Biochemist: The starting design is a 73-residue minibinder with this sequence: NLSPEEQKYKDRMKKLYEKLIDILEKQGASKNEQMNVVMAMALFLRKVLKDPELKEEFDEFEEEVEELEAAEQ

Its target is a cytochrome c from a Saprospiraceae bacterium, or possibly one domain of it: MNYKFFLSFLSFIIVLMACNSSPYRQGEALYVTNCANCHMEDGSGLGRNIPVLAQSDYLVTHRNQLACIVKYGLKDTILVNGTTYHQAMPGNAKLSDVEITNILNYVFQAWENNLPVIHLKEVTMSLETCNDNFVKYFADFIEKR

Backbone model:
Amino acid sequence: MNYKFFLSFLSFIIVLMACNSSPYRQGEALYVTNCANCHMEDGSGLGRNIPVLAQSDYLVTHRNQLACIVKYGLKDTILVNGTTYHQAMPGNAKLSDVEITNILNYVFQAWENNLPVIHLKEVTMSLETCNDNFVKYFADFIEKR
Amino acid sequence: NLSPEEQKYKDRMKKLYEKLIDILEKQGASKNEQMNVVMAMALFLRKVLKDPELKEEFDEFEEEVEELEAAEQ
């Protein structure tokens, strides 16, 4: 008779634990699943082939392009913390706007990056304007000022 | 892939946005805030190219920015 009450209590506890996910923990889980195989769990990257994310100047200077890079990948040569990287990064086309937002906010706060939060609206606009030549022109125009 | 008419609108909007970015910078907008405006205007340009009523709204908006620019001088 005590086991029926105990089992009912355990079921209630399990349900409560399942409801405790935060956006940051969801972003961490998505990072581990989709990103950490290449960038490592500590964001250290891999030599000259895969750039660091921990303390990356690229996250700051290219903030508005990161969502497009996560979704569709990157084939260009880039400069990260003074090191040139040529290796293409594959995209993650099945990730939603919300999932990309959560990944980016995890990366922005992880490893003492301490970068400002990126909002879903910002990510959605960026994803709608990937490879837009008008946006590319003004990114350069604003950067050089 | 743009018609000559569509290219004219794109060029006018590019000039207008250069003026708006200069105004935003003088008012203390961060580079991120400036880029958010640019992305919103890129989406608006796509709609303007397809909709005659939005072309009228763009023409009115362009006049307002020119008036603001003149008032600052």
């Amino acid at each position: 008779m005590n086991y029926k009450f105990f089992l009912s209590f355990l079921s209630f506890i399990i349900v409560l634990m399942a409801c405790n996910s935060s956006p940051y923990r969801q972003g961490e889980a998505l990072y581990v699943t989709n990103c950490a195989n290449c960038h490592m769990e500590d964001g250290s990257g891999l030599g000259r082939n895969i750039p660091v994310l921990a303390q990356s100047d690229y996250l700051v200077t290219h903030r508005n392009q990161l969502a497009c890079i996560v979704k569709y990948g990157l084939k260009d040569t880039i400069l990260v913390n003074g090191t040139t990287y040529h290796q293409a990064m594959p995209g993650n086309a099945k990730l939603s706007d919300v999932e990309i937002t959560n990944i980016l906010n995890y990366v922005f706060q992880a490893w003492e990056n301490n970068l400002p939060v990126i909002h879903l609206k910002e990510v959605t606009m960026s994803l709608e304007t990937c490879n837009d030549n008008f946006v590319k022109y003004f990114a350069d125009f604003i950067e050089k000022r | 892939n743009l018609s000559p008419e569509e290219q004219k609108y794109k060029d006018r909007m590019k000039k207008l946005y250069e003026k708006l970015i200069d105004i935003l910078e003088k008012q203390g907008a961060s580079k991120n805030e400036q880029m958010n405006v640019v992305m919103a205007m890129a989406l608006f340009l796509r709609k303007v190219l397809k909709d005659p009523e939005l072309k009228e709204e763009f023409d009115e908006f362009e006049e307002e920015v020119e008036e603001l620019e003149a008032a600052e001088q």

How does the binder sit?

Structural biologist: The structures and the changes in binding are all computed, with nothing measured at the bench. Binder helix 1 lays M13, K14, Y17, E18 and I21 across the target's F134, Y137, F138, F141 and I142, while D22 and E25 form salt bridges with target R145. On helix 2, M35, V38 and M39 cover a surface including target N64, M125 and V135, and R46 pairs with target D132.

Biochemist: What happens with Q34I and L43Q together?

Structural biologist: Both lie on helix 2, Q34 against target I142 and L43 against target T129. The pair is predicted to be severely damaging. The mutant cannot be placed reliably on the target, so I can't say which mutation is responsible.

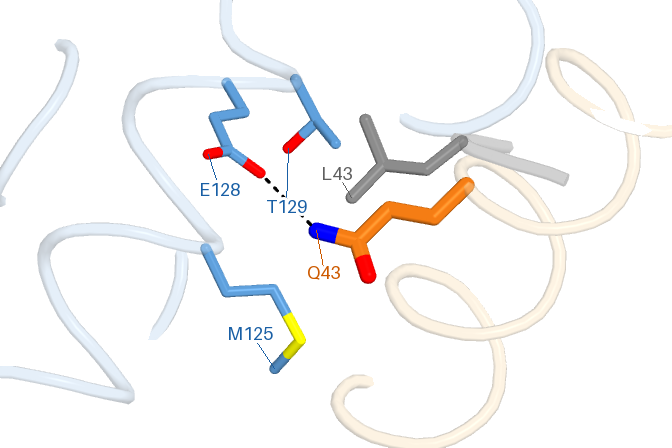
L43Q near target M125, E128 and T129, with the old side chain gray, the new one orange and target residues blue. These views use one predicted model apiece and draw its polar contacts as dashes; a bond that most other predictions lack is treated as absent in the text.

Biochemist: And K10Y?

Structural biologist: K10, on helix 1, only grazes target N133 and F134. This is a predicted gain, and the mutant becomes the running best, on which further mutations are made. Y10 rests against target F134, and its ring probably suits that hydrophobic neighbor better than a charged lysine does.

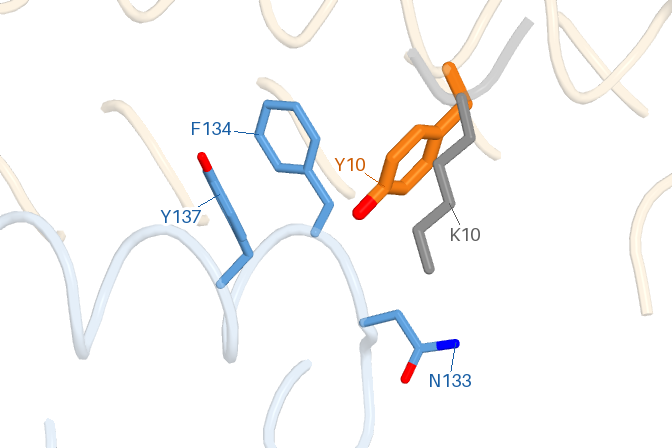
K10Y beside target N133, F134 and Y137.

Biochemist: What about Y9E, next door?

Structural biologist: Y9 has no lasting contact with the target. The mutation is predicted to be damaging. E9 has none either, but binder M13 slips off target F134, so the effect may be indirect.

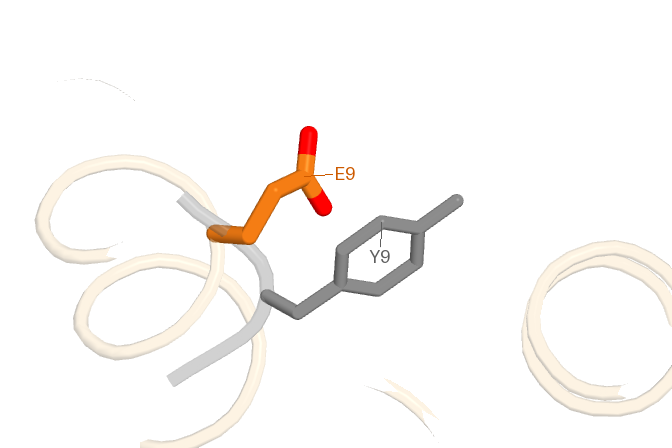
Y9E, with no target residue near enough to show.

Biochemist: Suppose we combine Y17F and E25Y.

Structural biologist: Y17 lies against target F138 and I142, and E25 pairs with target R145. The result is a predicted loss. F17 meets target F134 and F138, while Y25 leans on R145 without a salt bridge. Losing that charge pair may matter, but the two effects can't be separated here.

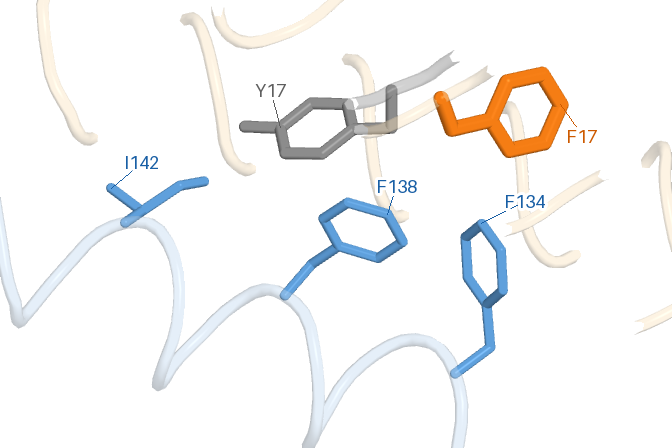
Y17F among target F134, F138 and I142.

Biochemist: How does M13I fare?

Structural biologist: M13 touches target F134 from helix 1. Isoleucine is predicted to be damaging there. It still reaches F134, but binder K14 loses target F138. Perhaps the branched side chain fits less easily than flexible methionine.

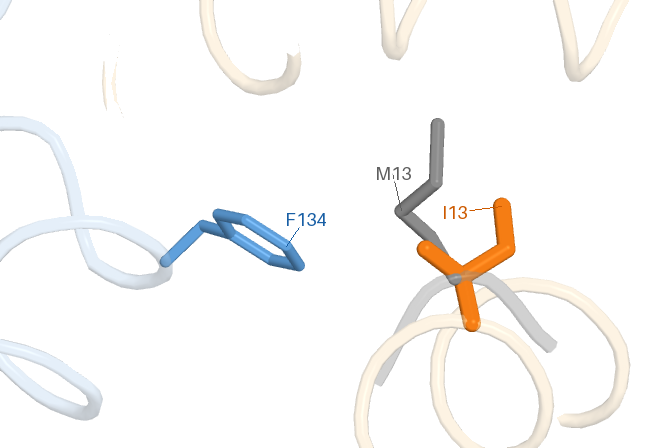
M13I next to target F134.

Biochemist: And K14F with E25D?

Structural biologist: K14 stretches along target F134, Y137 and F138, and E25 has its salt bridge to target R145. Together the mutations bring a predicted loss. F14 and D25 keep those partners, though binder M41 loses target F134 and other packing shifts. The contacts don't single out a cause.

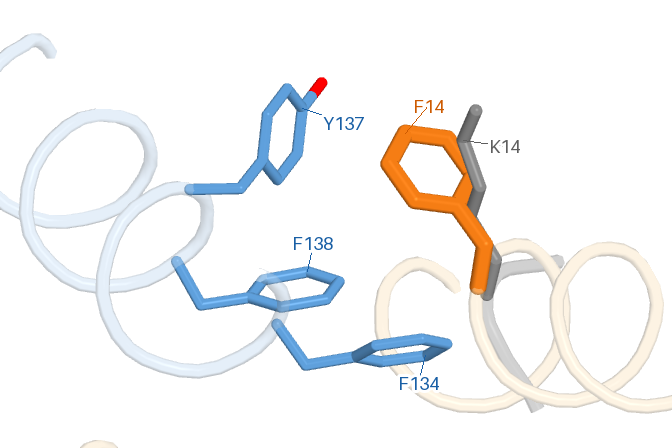
K14F with target F134, Y137 and F138.

Biochemist: What do I21F and E25Q do?

Structural biologist: I21 nestles among target F141, I142 and R145, a helical turn from E25 and its bridge to R145. A large loss is predicted, with no dependable binding arrangement. The ring may crowd the site while neutral glutamine removes a charge pair.

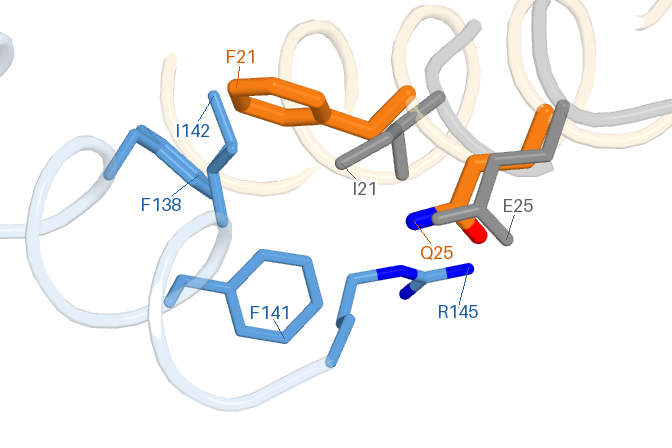
I21F and E25Q overlaid on the earlier design's pose, with target F138, F141, I142 and R145.

Biochemist: What about K14W alone?

Structural biologist: This replaces the lysine lying across target F134, Y137 and F138, and it is predicted to be highly damaging. W14 keeps F134 and Y137 but misses F138. A slender lysine may follow this aromatic surface better than a bulky ring can.

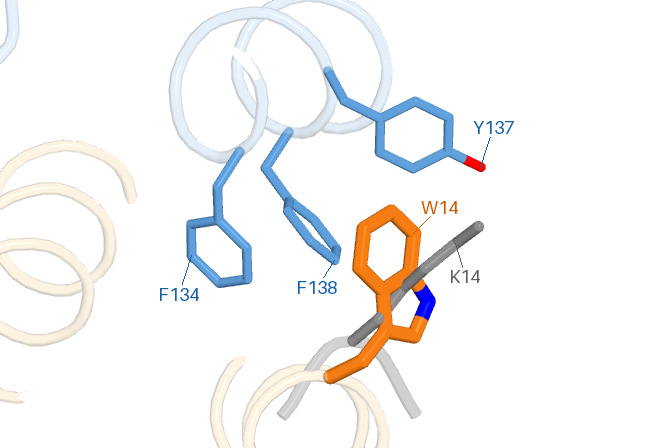
K14W beside target F134, Y137 and F138.

Biochemist: How about M39Q with D59E?

Structural biologist: M39, on helix 2, touches target N64, M125, S126, T129 and V135, while D59, on helix 3, has no regular target partner. The pair is predicted to be advantageous, and both join K10Y in the running best. Q39 stays against target M125 and V135 and adds hydrogen bonds to S126 and the backbone of N64. E59 remains out of contact, so an amide suiting a partly polar site is the likelier explanation, though neither mutation is tested alone.

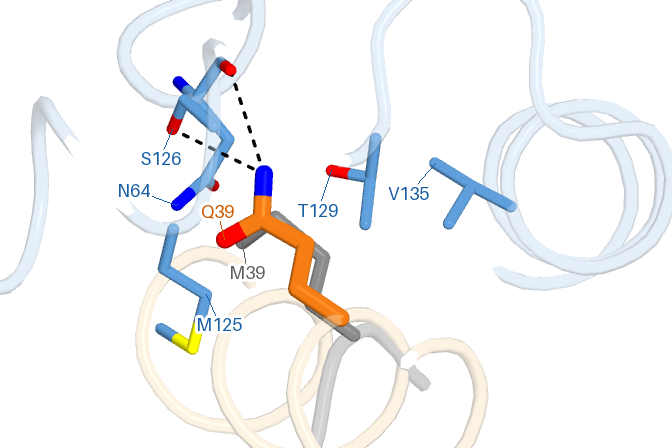
M39Q among target N64, M125, S126, T129 and V135.

Biochemist: What does Y17F do by itself?

Structural biologist: Y17 still rests on target F138 and I142. Removing its hydroxyl gives a large predicted loss. F17 trades I142 for target F134, which binder M41 and A42 no longer touch. The ring may settle differently and disturb its neighbors.

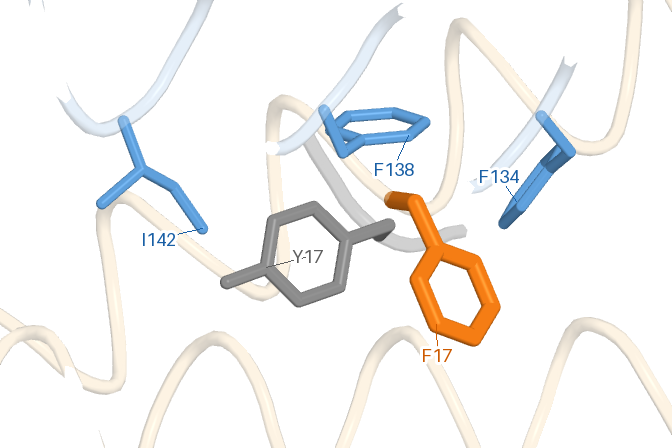
Y17F with target F134, F138 and I142.

Biochemist: And Y17G with N36S?

Structural biologist: Besides the tyrosine on target F138 and I142, this changes N36 on helix 2, which hydrogen-bonds to target N64 and touches M125. The pair is predicted to be tolerated, with about no change, so the running best stands. S36 keeps the hydrogen bond, and G17 hardly reaches F138. A ring at 17 thus seems dispensable in this combination, and the contacts don't explain why phenylalanine fares so much worse.

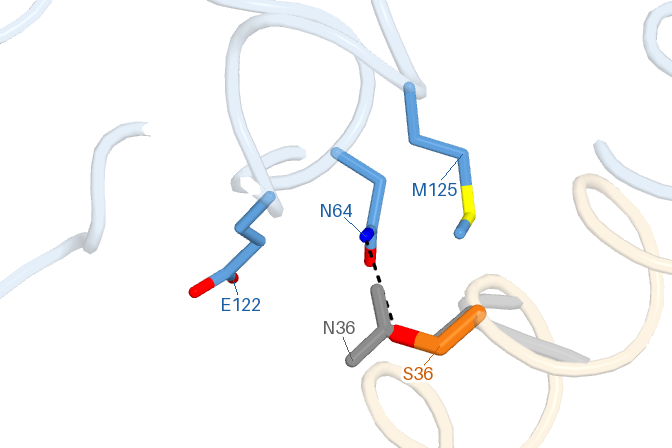
N36S near target N64, E122 and M125.

Biochemist: What comes of R12K?

Structural biologist: R12, on helix 1, makes no persistent target contact. The swap is predicted to be damaging. K12 keeps the charge and the contacts are unchanged, leaving the result unexplained.

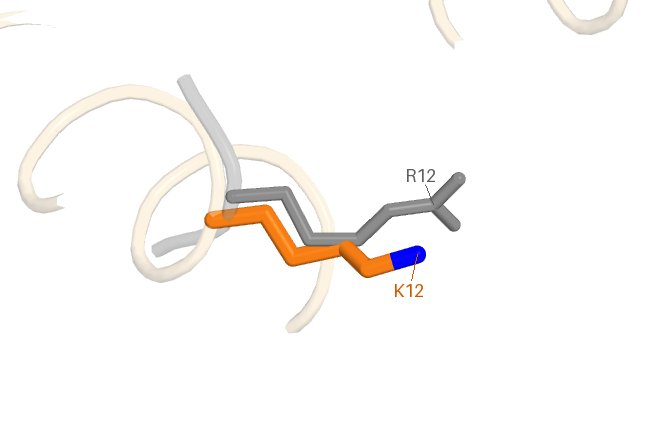
R12K, with no target residue close enough to draw.

Biochemist: And K14E?

Structural biologist: K14 again starts on target F134, Y137 and F138. Reversing its charge brings a heavy predicted loss. E14 keeps Y137 and F138 but loses F134. Taken with the aromatic replacements, this suggests a preference for lysine's long, flexible chain, and possibly its charge.

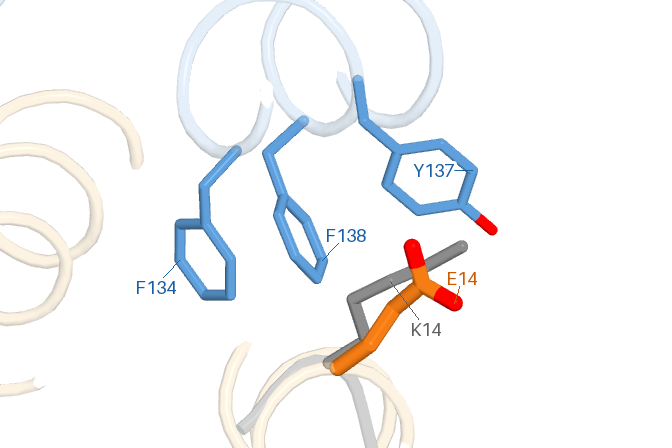
K14E alongside target F134, Y137 and F138.

Biochemist: What if M13I is paired with E18A?

Structural biologist: In the running best, M13 touches target F134 and E18 touches target F138. This mutant is predicted to be very damaging. I13 moves to F138, A18 only brushes target F141, and binder Y10 and K14 lose F134 while L2 and E6 pick it up. Helix 1 appears to slide, through either mutation or both.

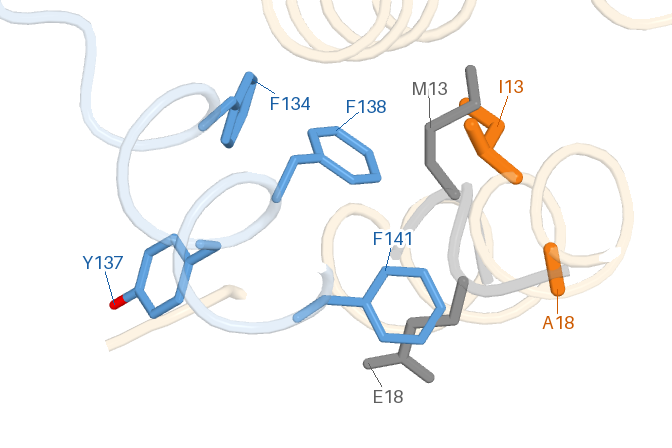
E18A and M13I with target F134, Y137, F138 and F141.

Biochemist: How do V38W and Q39G fare?

Structural biologist: V38 sits against target F134, V135 and F138, and Q39 hydrogen-bonds to target N64 and S126. The predicted loss is large, and no trustworthy placement emerges. Tryptophan may be too big for the space, while glycine gives up the amide and tends to destabilize helices.

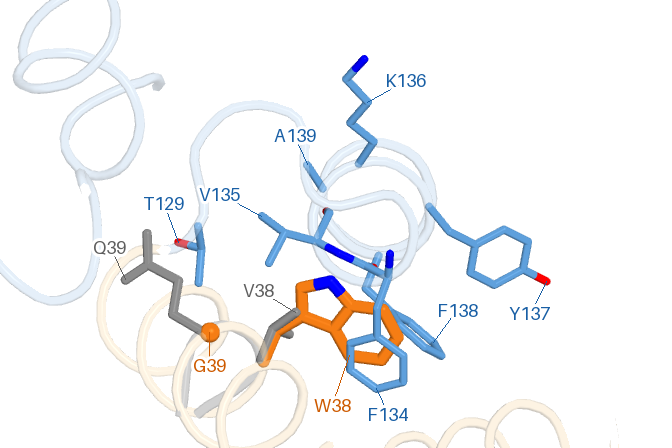
V38W and Q39G superimposed on the earlier design's pose, with target residues including F134, V135 and F138.

Biochemist: What about M35D?

Structural biologist: M35 reaches from helix 2 to target N64, A139 and I142. Aspartate is predicted to be severely damaging, and the binder's position becomes uncertain. A short, charged side chain is probably costly to bury against this largely nonpolar patch.

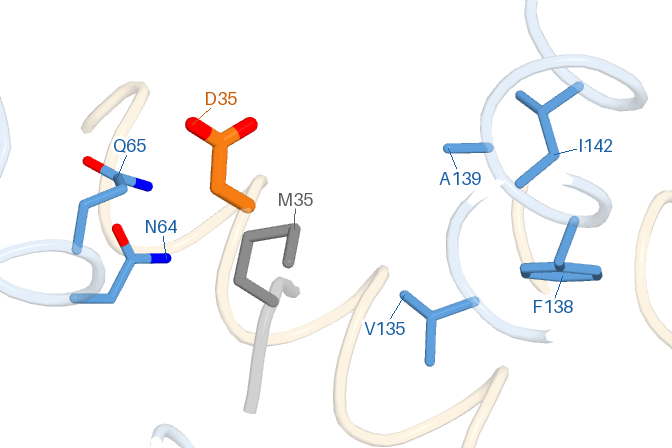
M35D with target residues including N64, A139 and I142.

Biochemist: And Y10W with A42I?

Structural biologist: Y10 and A42 both touch target F134, from helices 1 and 2 respectively. Enlarging both gives a large predicted loss. Each keeps F134 and I42 adds target V135, but binder V38 loses both of those partners. The extra bulk, at either position, may push the valine away.

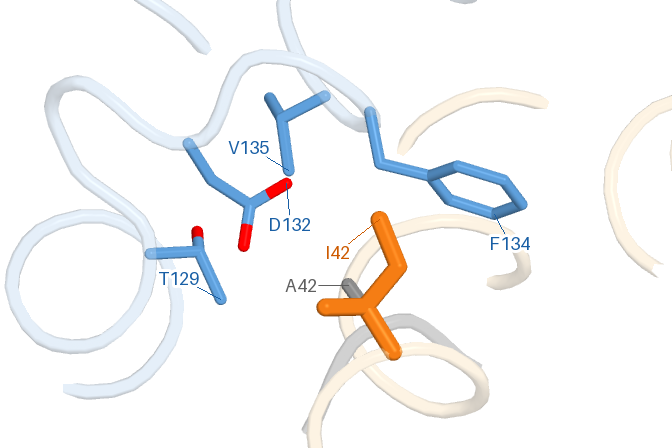
A42I near target T129, D132, F134 and V135.

Biochemist: What happens with N36T and Q39M?

Structural biologist: N36 and Q39 both hydrogen-bond to target N64 and touch M125, and Q39 also bonds to target S126. The combination is predicted to be highly damaging. T36 keeps its bond but loses M125, and the restored methionine packs without hydrogen bonds. That fits a preference for glutamine at 39, although threonine may share the blame.

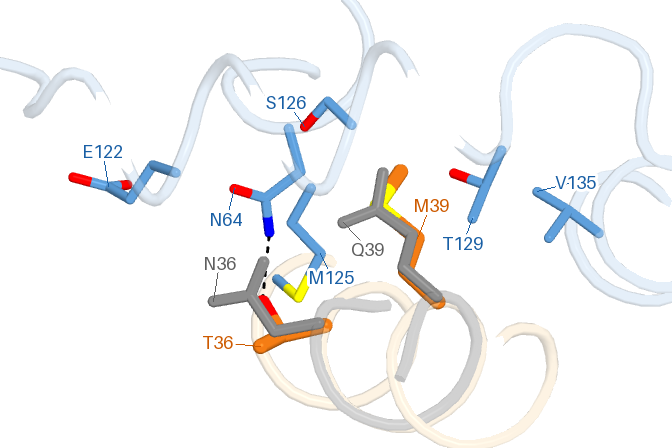
Q39M and N36T with target residues including N64, M125 and S126.

Biochemist: And E25P?

Structural biologist: E25 forms its salt bridge from helix 1 to target R145. Here a large loss is predicted. P25 has no stable target contact. Proline removes the charge and lacks the backbone hydrogen that helices use for bonding, and either could contribute.

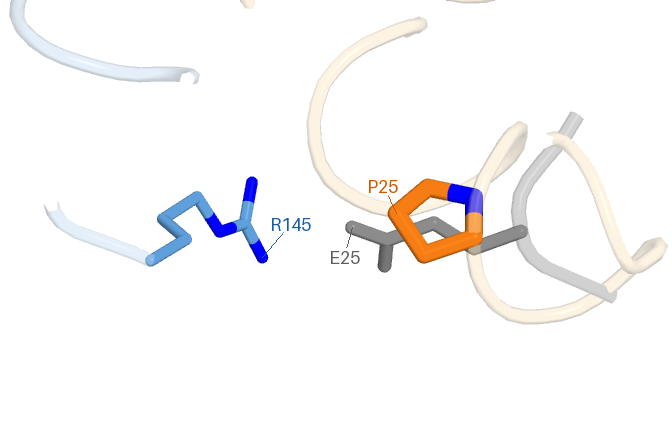
E25P beside target R145.

Biochemist: Which design comes out best overall?

Structural biologist: The one carrying K10Y, M39Q and D59E, a large predicted gain over the start with a confidently modelled interface. Its sequence is: NLSPEEQKYYDRMKKLYEKLIDILEKQGASKNEQMNVVQAMALFLRKVLKDPELKEEFEEFEEEVEELEAAEQ

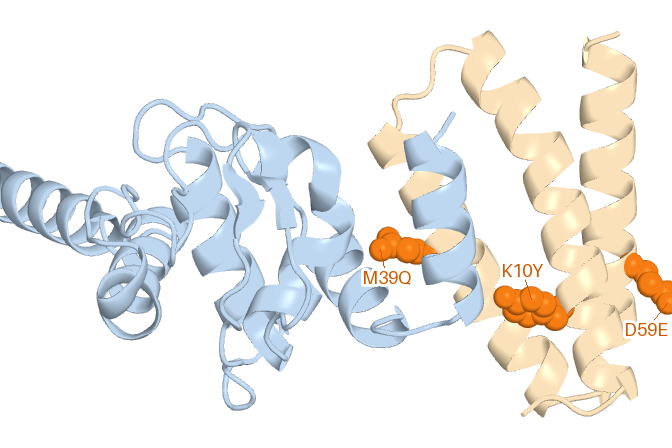
The final complex, with the target pale blue, the binder pale orange and the side chains of K10Y, M39Q and D59E as orange spheres.

Biochemist: So what does this target want from a binder?

Structural biologist: The predictions favor close packing over the target's F134, Y137, F138, F141 and I142. On binder helix 1, that means tyrosine at 10, flexible methionine and lysine at 13 and 14, and isoleucine at 21. Tyrosine beats phenylalanine at 17, though glycine is tolerated alongside N36S.

On helix 2, they favor methionine at 35 and compact nonpolar residues at 38 and 42, with hydrogen bonds from 36 to target N64 and from a glutamine at 39 to target N64 and S126. At the edges, binder D22 and E25 pair with target R145, and binder R46 with target D132, though D22 and R46 are never varied.

The predictions argue against aspartate at 35, proline at 25, isoleucine at 13, and tryptophan or glutamate at 14. Extra bulk at 21, 38 or 42 also looks risky, although that evidence, like the case for Q39, comes from paired mutations. Even binder positions 9 and 12, with no steady hold on the target, can't be assumed free to change.